Side-chain changes in a nanobody designed against a carboxymuconolactone decarboxylase family protein

A tryptophan set in a helix was the most distinctive residue of the site on the target, a bacterial carboxymuconolactone decarboxylase family protein. The same helical surface carried aliphatic, polar and charged side chains. The binder was a nanobody of 115 residues. Every structure and every effect on binding described here was computed, and none was measured.

Target sequence: MEQALAQLLRLRVAQINNCSYCLLVHHAAARTADIPPSKIETLTAWWETHLFTEEERAALAYAEALTRAADATVNSRIQEAHDRMATHFTEDEILEIAAVVINMNIWTRLKLAEGAMPTTAPPV

Starting nanobody: QVQLQESGGGLVQAGGSLRLSCAVSGIIFELYFMYWYRQAPGKQRELVAIIISIDIPFYADSAKGRFTISRDNTKNTVYLQMDNLKPEDTAVYYCNADNSFDNYWGQGTQVTVSS

Co-folded model of the target and the binder:
């Protein structure tokens, strides 16, 4: 699995869960993985741009569906998102992507429960 | 310091079995997803199995029905039981610990399956 894709998905999960600690960590990780700034800046609206490949768009949709699984209007479409993944990825690749997304969801929720609010800001 | 130490590899005849171990130190083991990957000569590293923090396993297609991943949180160790081995299972097997923030790899253990 590509590291750039993994970091895009982790950052998107952090955005959906509104984890401020995770956002700082994973914005830095995305830059280190050489993800173009334009992808990072538009990630919250990834469906509204042509900057993401069809593989990336399928994986982002899948990550959102898994992350929002408790919402009944979203979980009814998880298999549709999986079917879209199957047009771009093998079953083993989908399993690996699902593991990245699930692992990140666990950790964003642990950080939220911990109350890990960043206390340091860059100098003005 | 974090260490992942694989062991249990070796030479085995087709149809045989091996049990790999990965002893982990320097992390809070229960907080990590544990993976087995393998890399055959001239091939890309490929997923074999995943076991998450609550002992739920997941398998790549090549491993289903033949391999079993498990973990012992009291010994900070993950295992891969490999049964009905085939020559195409010949590879270096790596364990990996990941928590989305930190990622650690072992040095690998060679598995060679003779026909």
């Amino acid at each position: 699995m590509e590291q750039a894709l993994a970091q895009l998905l982790r950052l998107r999960v952090a955005q959906i869960n509104n984890c401020s600690y995770c956002l700082l960590v994973h914005h830095a990780a995305a830059r280190t993985a050489d993800i173009p700034p334009s992808k990072i800046e538009t990630l919250t609206a990834w469906w509204e741009t042509h900057l993401f490949t069809e593989e990336e768009r399928a994986a982002l949709a899948y990550a959102e569906a898994l992350t929002r699984a408790a919402d009944a209007t979203v979980n009814s479409r998880i298999q549709e998102a999986h079917d879209r993944m199957a047009t771009h990825f093998t079953e083993d690749e989908i399993l690996e992507i699902a593991a990245v997304v699930i692992n990140m969801n666990i950790w964003t929720r642990l950080k939220l429960a911990e109350g890990a609010m960043p206390t340091t800001a860059p100098p003005v | 310091q974090v260490q992942l130490q694989e062991s249990g590899g070796g030479l085995v005849q087709a149809g045989g079995s091996l049990r790999l171990s990965c002893a982990v130190s320097g992390i809070i083991f229960e907080l990590y997803f544990m993976y087995w990957y393998r890399q055959a000569p001239g091939k890309q590293r490929e997923l074999v199995a995943i076991i998450i923090s609550i002992d739920i396993p997941f398998y790549a297609d090549s491993a289903k029905g033949r391999f079993t991943i498990s973990r012992d949180n009291t010994k900070n160790t993950v295992y891969l039981q490999m049964d009905n081995l085939k020559p195409e299972d010949t590879a270096v097997y790596y364990c990996n610990a990941d928590n989305s923030f930190d990622n650690y790899w072992g040095q690998g253990t060679q598995v060679t399956v003779s026909s």

Residues were numbered sequentially along each chain, without an antibody numbering scheme. In the starting model, binder Leu31, Asn99 and Phe101 gathered around the target's tryptophan, Trp107, while binder Phe33 and Asp98 met target Asn103. Binder Leu47, Ile50 and Phe58 lay against target Leu95. In each round, a script altered the running best, and the changes were carried forward only if the prediction improved.

In round 1, the L31D+F101L variant was predicted to bind more tightly than the starting design and became the running best. In CDR1, Leu31 had rested on target Trp107 and formed a backbone hydrogen bond with it, whereas Asp31 had no lasting partner. In CDR3, Leu101 kept target Val25 but gave up Tyr21 and Trp107. Binder Asp61 also ceased to lie near target Glu91, which may have eased repulsion, but the lost contacts otherwise left the gain unexplained.

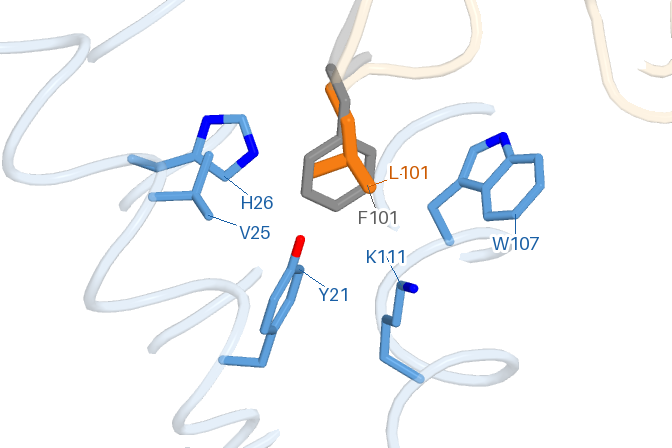
F101L beside target Tyr21, Val25 and Trp107, with the old side chain in gray, the new one in orange and target residues in blue. The close-ups each come from a single predicted structure, whose polar contacts are dashed; a bond that most other predictions lack is treated as absent in the text.

When F33V+Y59F was introduced in round 2, the computed verdict was impaired binding. Phe33 in CDR1 had covered target Ile102, Asn103 and Ile106, of which the smaller valine reached only Asn103. Position 59 in CDR2 grazed target Leu95 with either ring. The nanobody shifted, gaining packing through its Leu47 and Ile50 but losing backbone hydrogen bonds to target Asp92 and Asn103. Loss of the Phe33 ring was a plausible cause, although the changes were not separated.

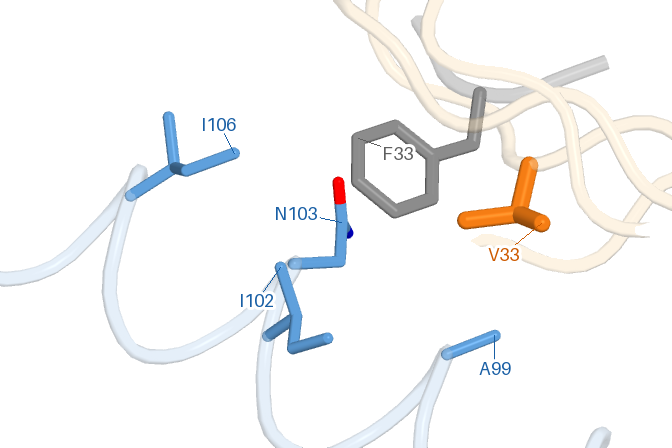
F33V with target Ala99, Ile102, Asn103 and Ile106.

F58W+N99M, in round 3, was predicted to be strongly unfavorable for binding. Phe58 in CDR2 had lain against target Leu95, and Asn99 in CDR3 had brushed target Asn103 and Trp107. Both replacements added bulk, but the variant could not be placed reliably, so no new contacts were available to explain the result.

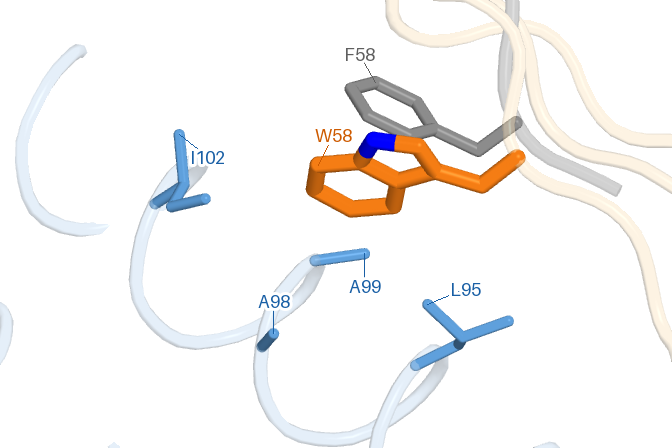
F58W with target Leu95, Ala98, Ala99 and Ile102.

For I54E+F58L in round 4, the modelled effect on binding was favorable, and both CDR2 changes were kept. Position 54 made no persistent contact before or after, and Leu58 met target Leu95 as the phenylalanine had. An aromatic ring thus seemed unnecessary there, but the contacts did not reveal the source of the improvement.

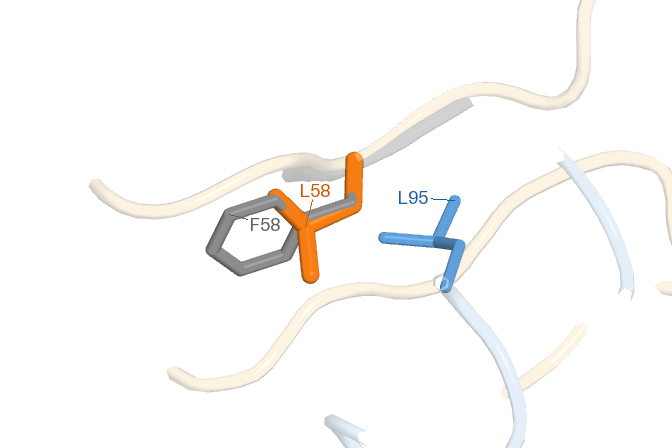
F58L next to target Leu95.

The D98H+N99M variant of round 5 was expected to bind far less tightly than the running best. Asp98 in CDR3 had formed a salt bridge with target Arg10 and hydrogen bonds with target Asn103. His98 offered Arg10 only a hydrogen bond and held Asn103 through packing and the backbone bond alone. Met99 settled on target Trp107, but binder Leu101 left that ring, and binder Ser100 traded target Met104 for His26 and Asn103. The missing charge pair probably contributed to the loss.

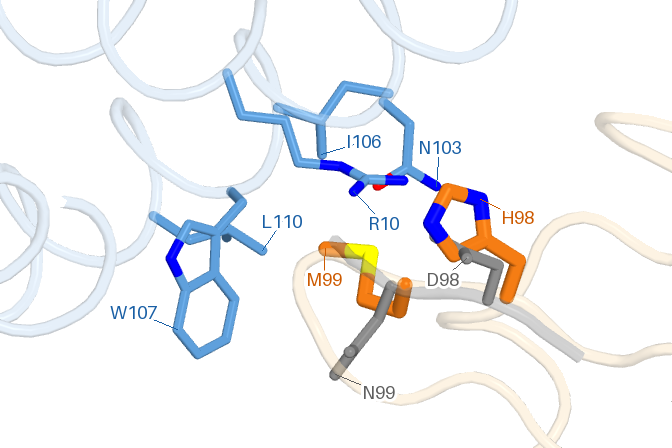
D98H+N99M with target Arg10, Asn103 and Trp107.

With F33Y+N99S in round 6, the prediction was severely impaired binding. Phe33 had occupied a largely nonpolar patch formed by target Ala99, Ile102, Asn103 and Ile106, while binder Asn99 had made only glancing contact. No dependable arrangement emerged for the variant. A tyrosine hydroxyl may have been costly to bury in that patch, though the serine could also have mattered.

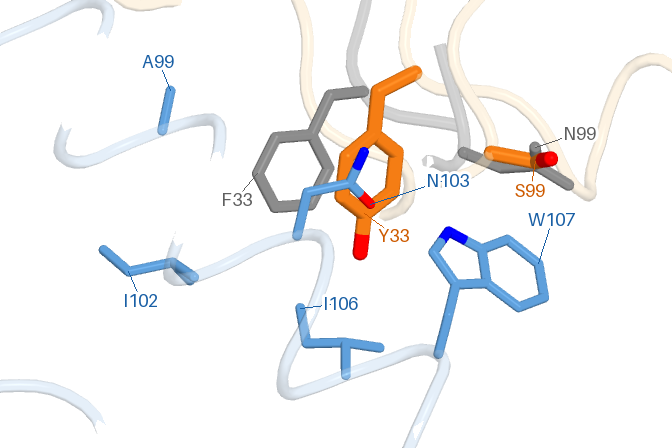
F33Y+N99S with target Ala99, Ile102, Asn103, Ile106 and Trp107.

In round 7, N99D+L101A was computed to be roughly neutral for binding and was not retained. Ala101 lost the leucine's contacts with target Val25 and Trp107. Asp99, however, lay against Trp107 and made a backbone hydrogen bond to it, and binder Asp31 also reached that ring. These gains may have offset the loss.

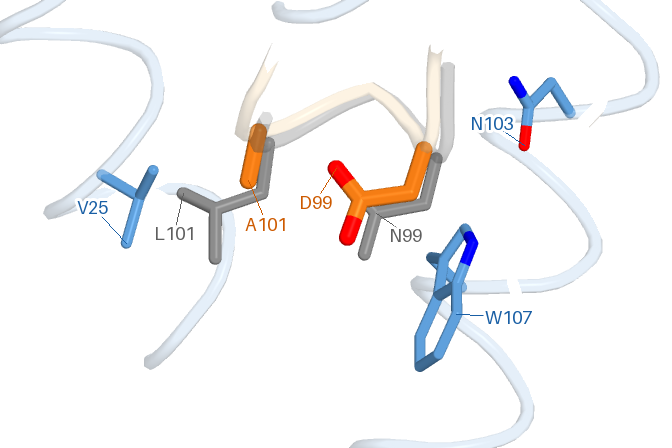
N99D+L101A with target Val25, Asn103 and Trp107.

Round 8 brought I50K+N99H, whose predicted effect on binding was highly unfavorable. Ile50 in CDR2 had lightly touched target Leu95 and Ala99, as binder Asn99 had touched target Asn103 and Trp107. The variant's position on the target was uncertain. A charged lysine would be expected to suit those aliphatic neighbors poorly, but its role could not be separated from the histidine's.

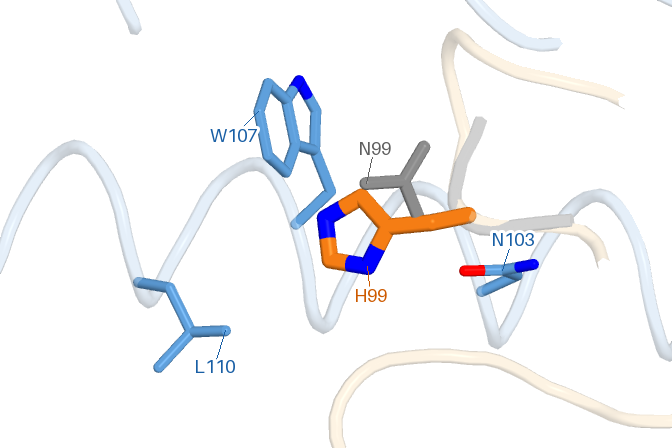
N99H, overlaid on the earlier design's pose, with target Asn103, Trp107 and Leu110.

In round 9, the L101F variant was predicted to bind more tightly than the running best and replaced it. Leucine had reached target Val25 and Trp107, and the restored phenylalanine added target Tyr21, His26 and Lys111. Binder Asp31 and Asn99 also closed onto Trp107, although binder Phe33 lost target Ile102. The broad ring apparently filled this aromatic-rich pocket better, suggesting that round 1 had improved in spite of F101L.

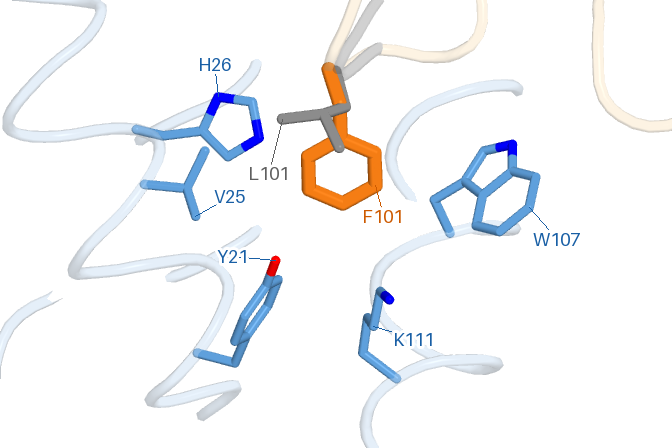
L101F among target Tyr21, Val25, His26, Trp107 and Lys111.

When D98H was introduced alone in round 10, the verdict was a large impairment of modelled binding. The salt bridge to target Arg10 again became a hydrogen bond, and this time the residue lost its bonds to target Asn103 entirely. New hydrogen bonds from binder Ser100 to Asn103 evidently did not compensate. A mostly neutral imidazole appeared to be a poor substitute for a carboxylate facing arginine.

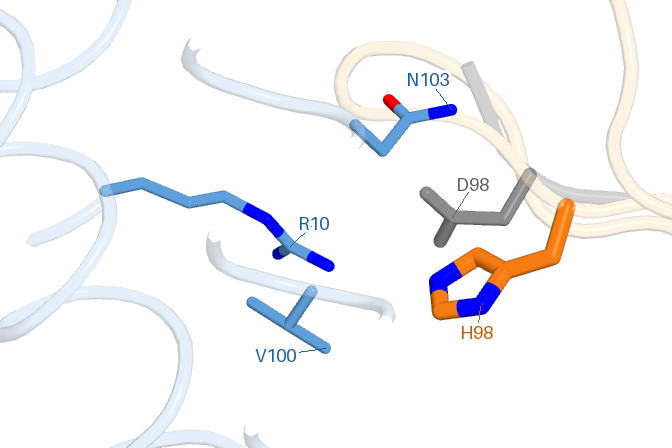
D98H with target Arg10, Val100 and Asn103.

P57A+L58R, in round 11, was predicted to be favorable for binding, and both CDR2 changes were carried forward. Neither proline nor alanine at position 57 engaged the target steadily. Arg58 still lay against target Leu95, presumably through its aliphatic stem, and binder Ile50 now met Leu95 more fully. Removing the proline may have relaxed the backbone, but neither change could be credited alone.

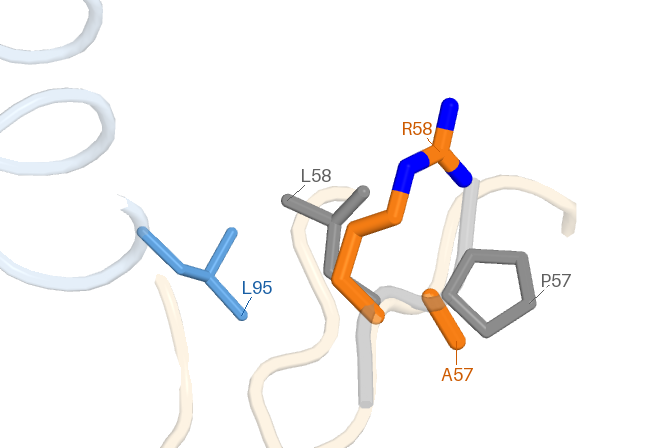
P57A+L58R with target Leu95.

For Y35G in round 12, the computed effect on binding was strongly unfavorable. Tyr35 in CDR1 had only skimmed target Ala99 and Asn103, yet the glycine variant gave no trustworthy complex. Such light contacts did not explain the size of the loss. The ring may have supported neighboring binder side chains, or glycine may have loosened the strand.

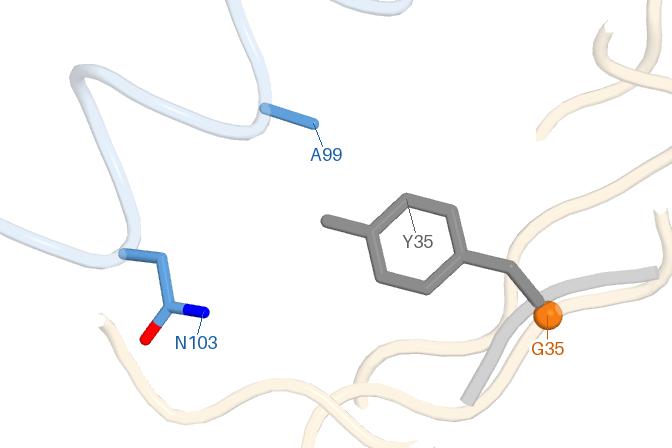
Y35G with target Ala99 and Asn103.

The D31L+R58F variant of round 13 was expected to bind much less tightly than the running best. Both changes restored starting residues. Leu31 regained its backbone hydrogen bond to target Trp107, and Phe58 stayed on target Leu95. Elsewhere, binder Phe33 recovered target Ile102 and binder Phe101 lost target Lys111. These modest differences did not account for the large decline.

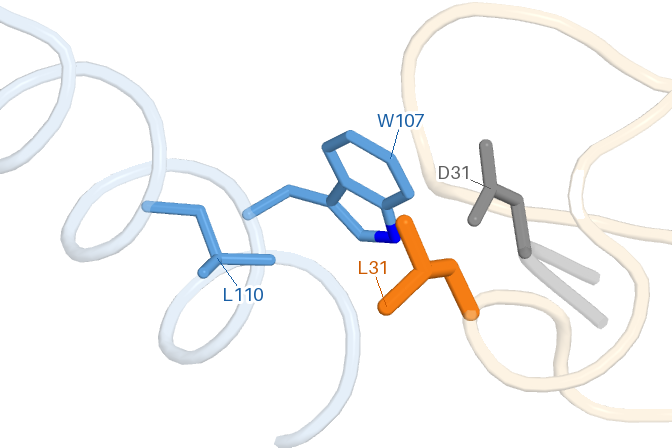
D31L with target Trp107 and Leu110.

With D31L+I56L in round 14, binding was predicted to be greatly impaired. Asp31 had rested on target Trp107, Ile56 in CDR2 had lacked a regular partner, and the variant's contacts could not be established. The recurrence of D31L hinted that aspartate was preferable at position 31, although that change was never made alone.

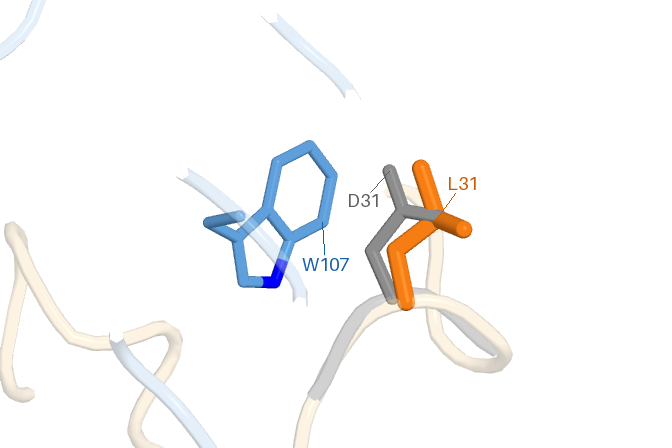
D31L, superposed on the earlier design's pose, with target Trp107.

In round 15, F33S was modelled as very unfavorable for binding. Phenylalanine had pressed against target Asn103 and Ile106, whereas serine only hydrogen bonded to Asn103. CDR3 picked up contacts with target Cys22 and His26, without rescuing the design. Covering this patch with a large nonpolar group seemed to matter more than adding a polar bond.

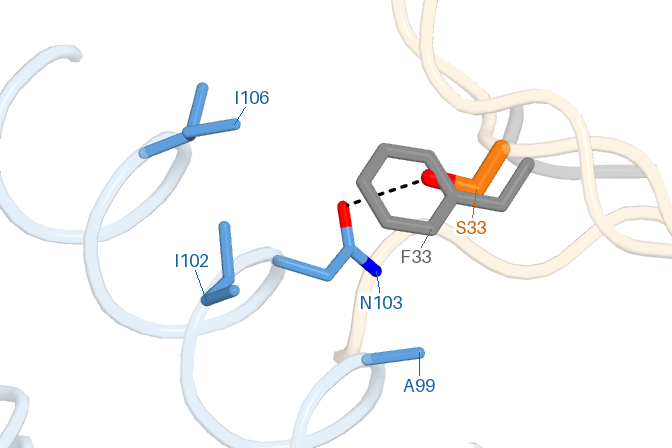
F33S with target Ala99, Ile102, Asn103 and Ile106.

Round 16 tested F33Y+S100G, with a sharply unfavorable predicted effect on binding. Phe33 had covered target Asn103 and Ile106, and Ser100 in CDR3 had leaned on target Met104 and hydrogen bonded to its backbone. No reliable binding geometry was found. The hydroxyl added at position 33, the one removed at position 100, or both could have been responsible.

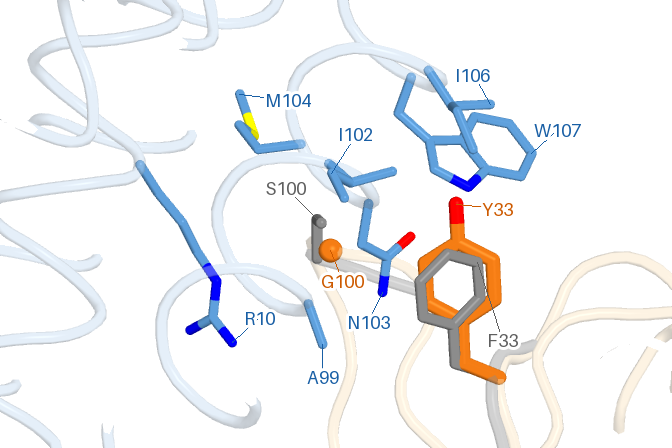
F33Y+S100G, overlaid on the earlier design's pose, with target Asn103, Met104 and Ile106.

In round 17, the D98R variant was predicted to bind far more weakly than the running best. The change removed the carboxylate that had engaged target Arg10 and Asn103, and the nanobody no longer had a well-defined position. A longer, positive side chain probably repelled Arg10, which together with the histidine results pointed to a need for negative charge.

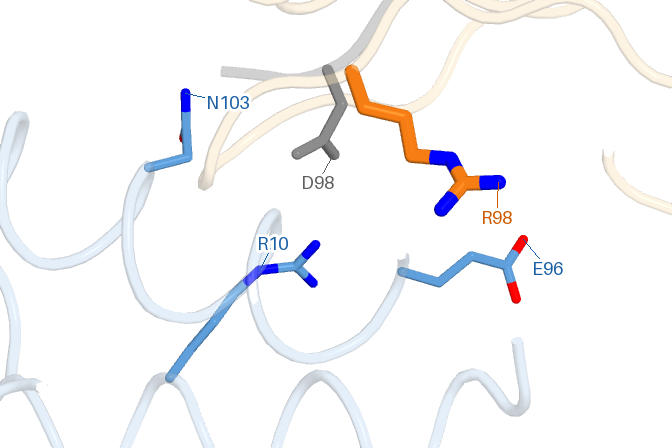
D98R with target Arg10, Glu96 and Asn103.

When Y35R+N103S was introduced in round 18, the computed verdict was severely impaired binding. The binder's own Asn103, in CDR3, had made no stable contact, while Tyr35 had grazed target Ala99 and Asn103. The variant could not be positioned with confidence. As with glycine, loss of the Tyr35 ring was a possible cause, though it was not isolated here.

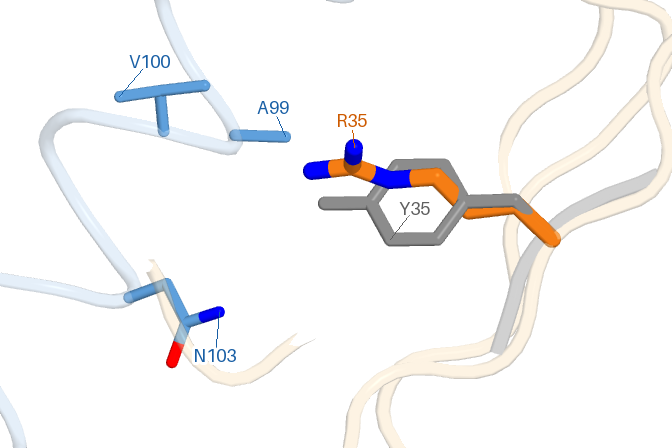
Y35R, superposed on the earlier design's pose, with target Ala99, Val100 and Asn103.

Y35N+N99A, in round 19, was predicted to be highly unfavorable for binding. It removed the tyrosine ring beside target Ala99 and Asn103 and shortened the binder side chain that had lain on target Trp107. No credible complex was obtained. The result fitted a supporting role for Tyr35 without excluding a cost from N99A.

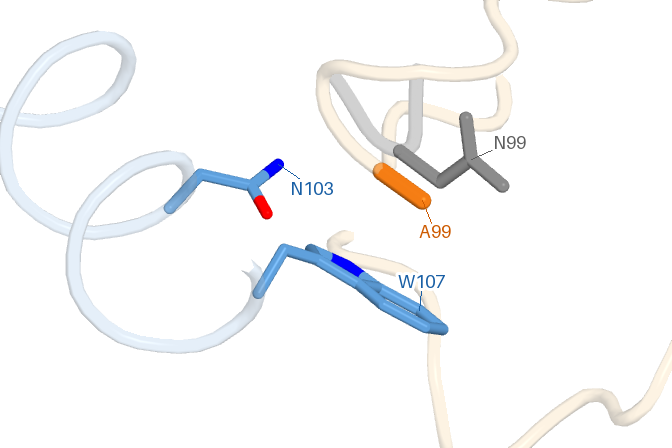
N99A with target Asn103 and Trp107.

The best design overall came from round 11 and was predicted to bind far better than the start. It carried L31D+I54E+P57A+F58R, with position 101 returned to phenylalanine.

Final nanobody: QVQLQESGGGLVQAGGSLRLSCAVSGIIFEDYFMYWYRQAPGKQRELVAIIISEDIARYADSAKGRFTISRDNTKNTVYLQMDNLKPEDTAVYYCNADNSFDNYWGQGTQVTVSS

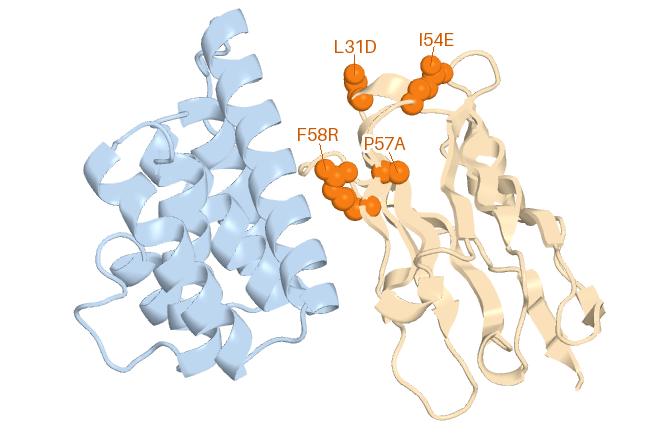
The whole final complex, with the target in pale blue, the binder in pale orange and side chains that differ from the start as orange spheres.

Taken together, the predictions favored a binder with aspartate at position 98 to pair with target Arg10 and Asn103, phenylalanine at 33 to cover target Asn103 and Ile106, and phenylalanine at 101 to fill the pocket around target Tyr21, Val25 and Trp107. They also favored keeping binder Tyr35 despite its slight contacts. Binder Asn99 and Ser100 continued the interface across target Trp107 and Met104. In the framework, Tyr37 hydrogen bonded to target Glu96 and Leu47 met target Leu95, although neither was varied. Aspartate at binder position 31, and leucine or arginine at 58 against target Leu95, were supported only by paired changes. The predictions argued most directly against histidine or arginine at 98, a small polar residue at 33 and glycine at 35, and, on paired evidence alone, against valine or tyrosine at 33, lysine at 50 and tryptophan at 58.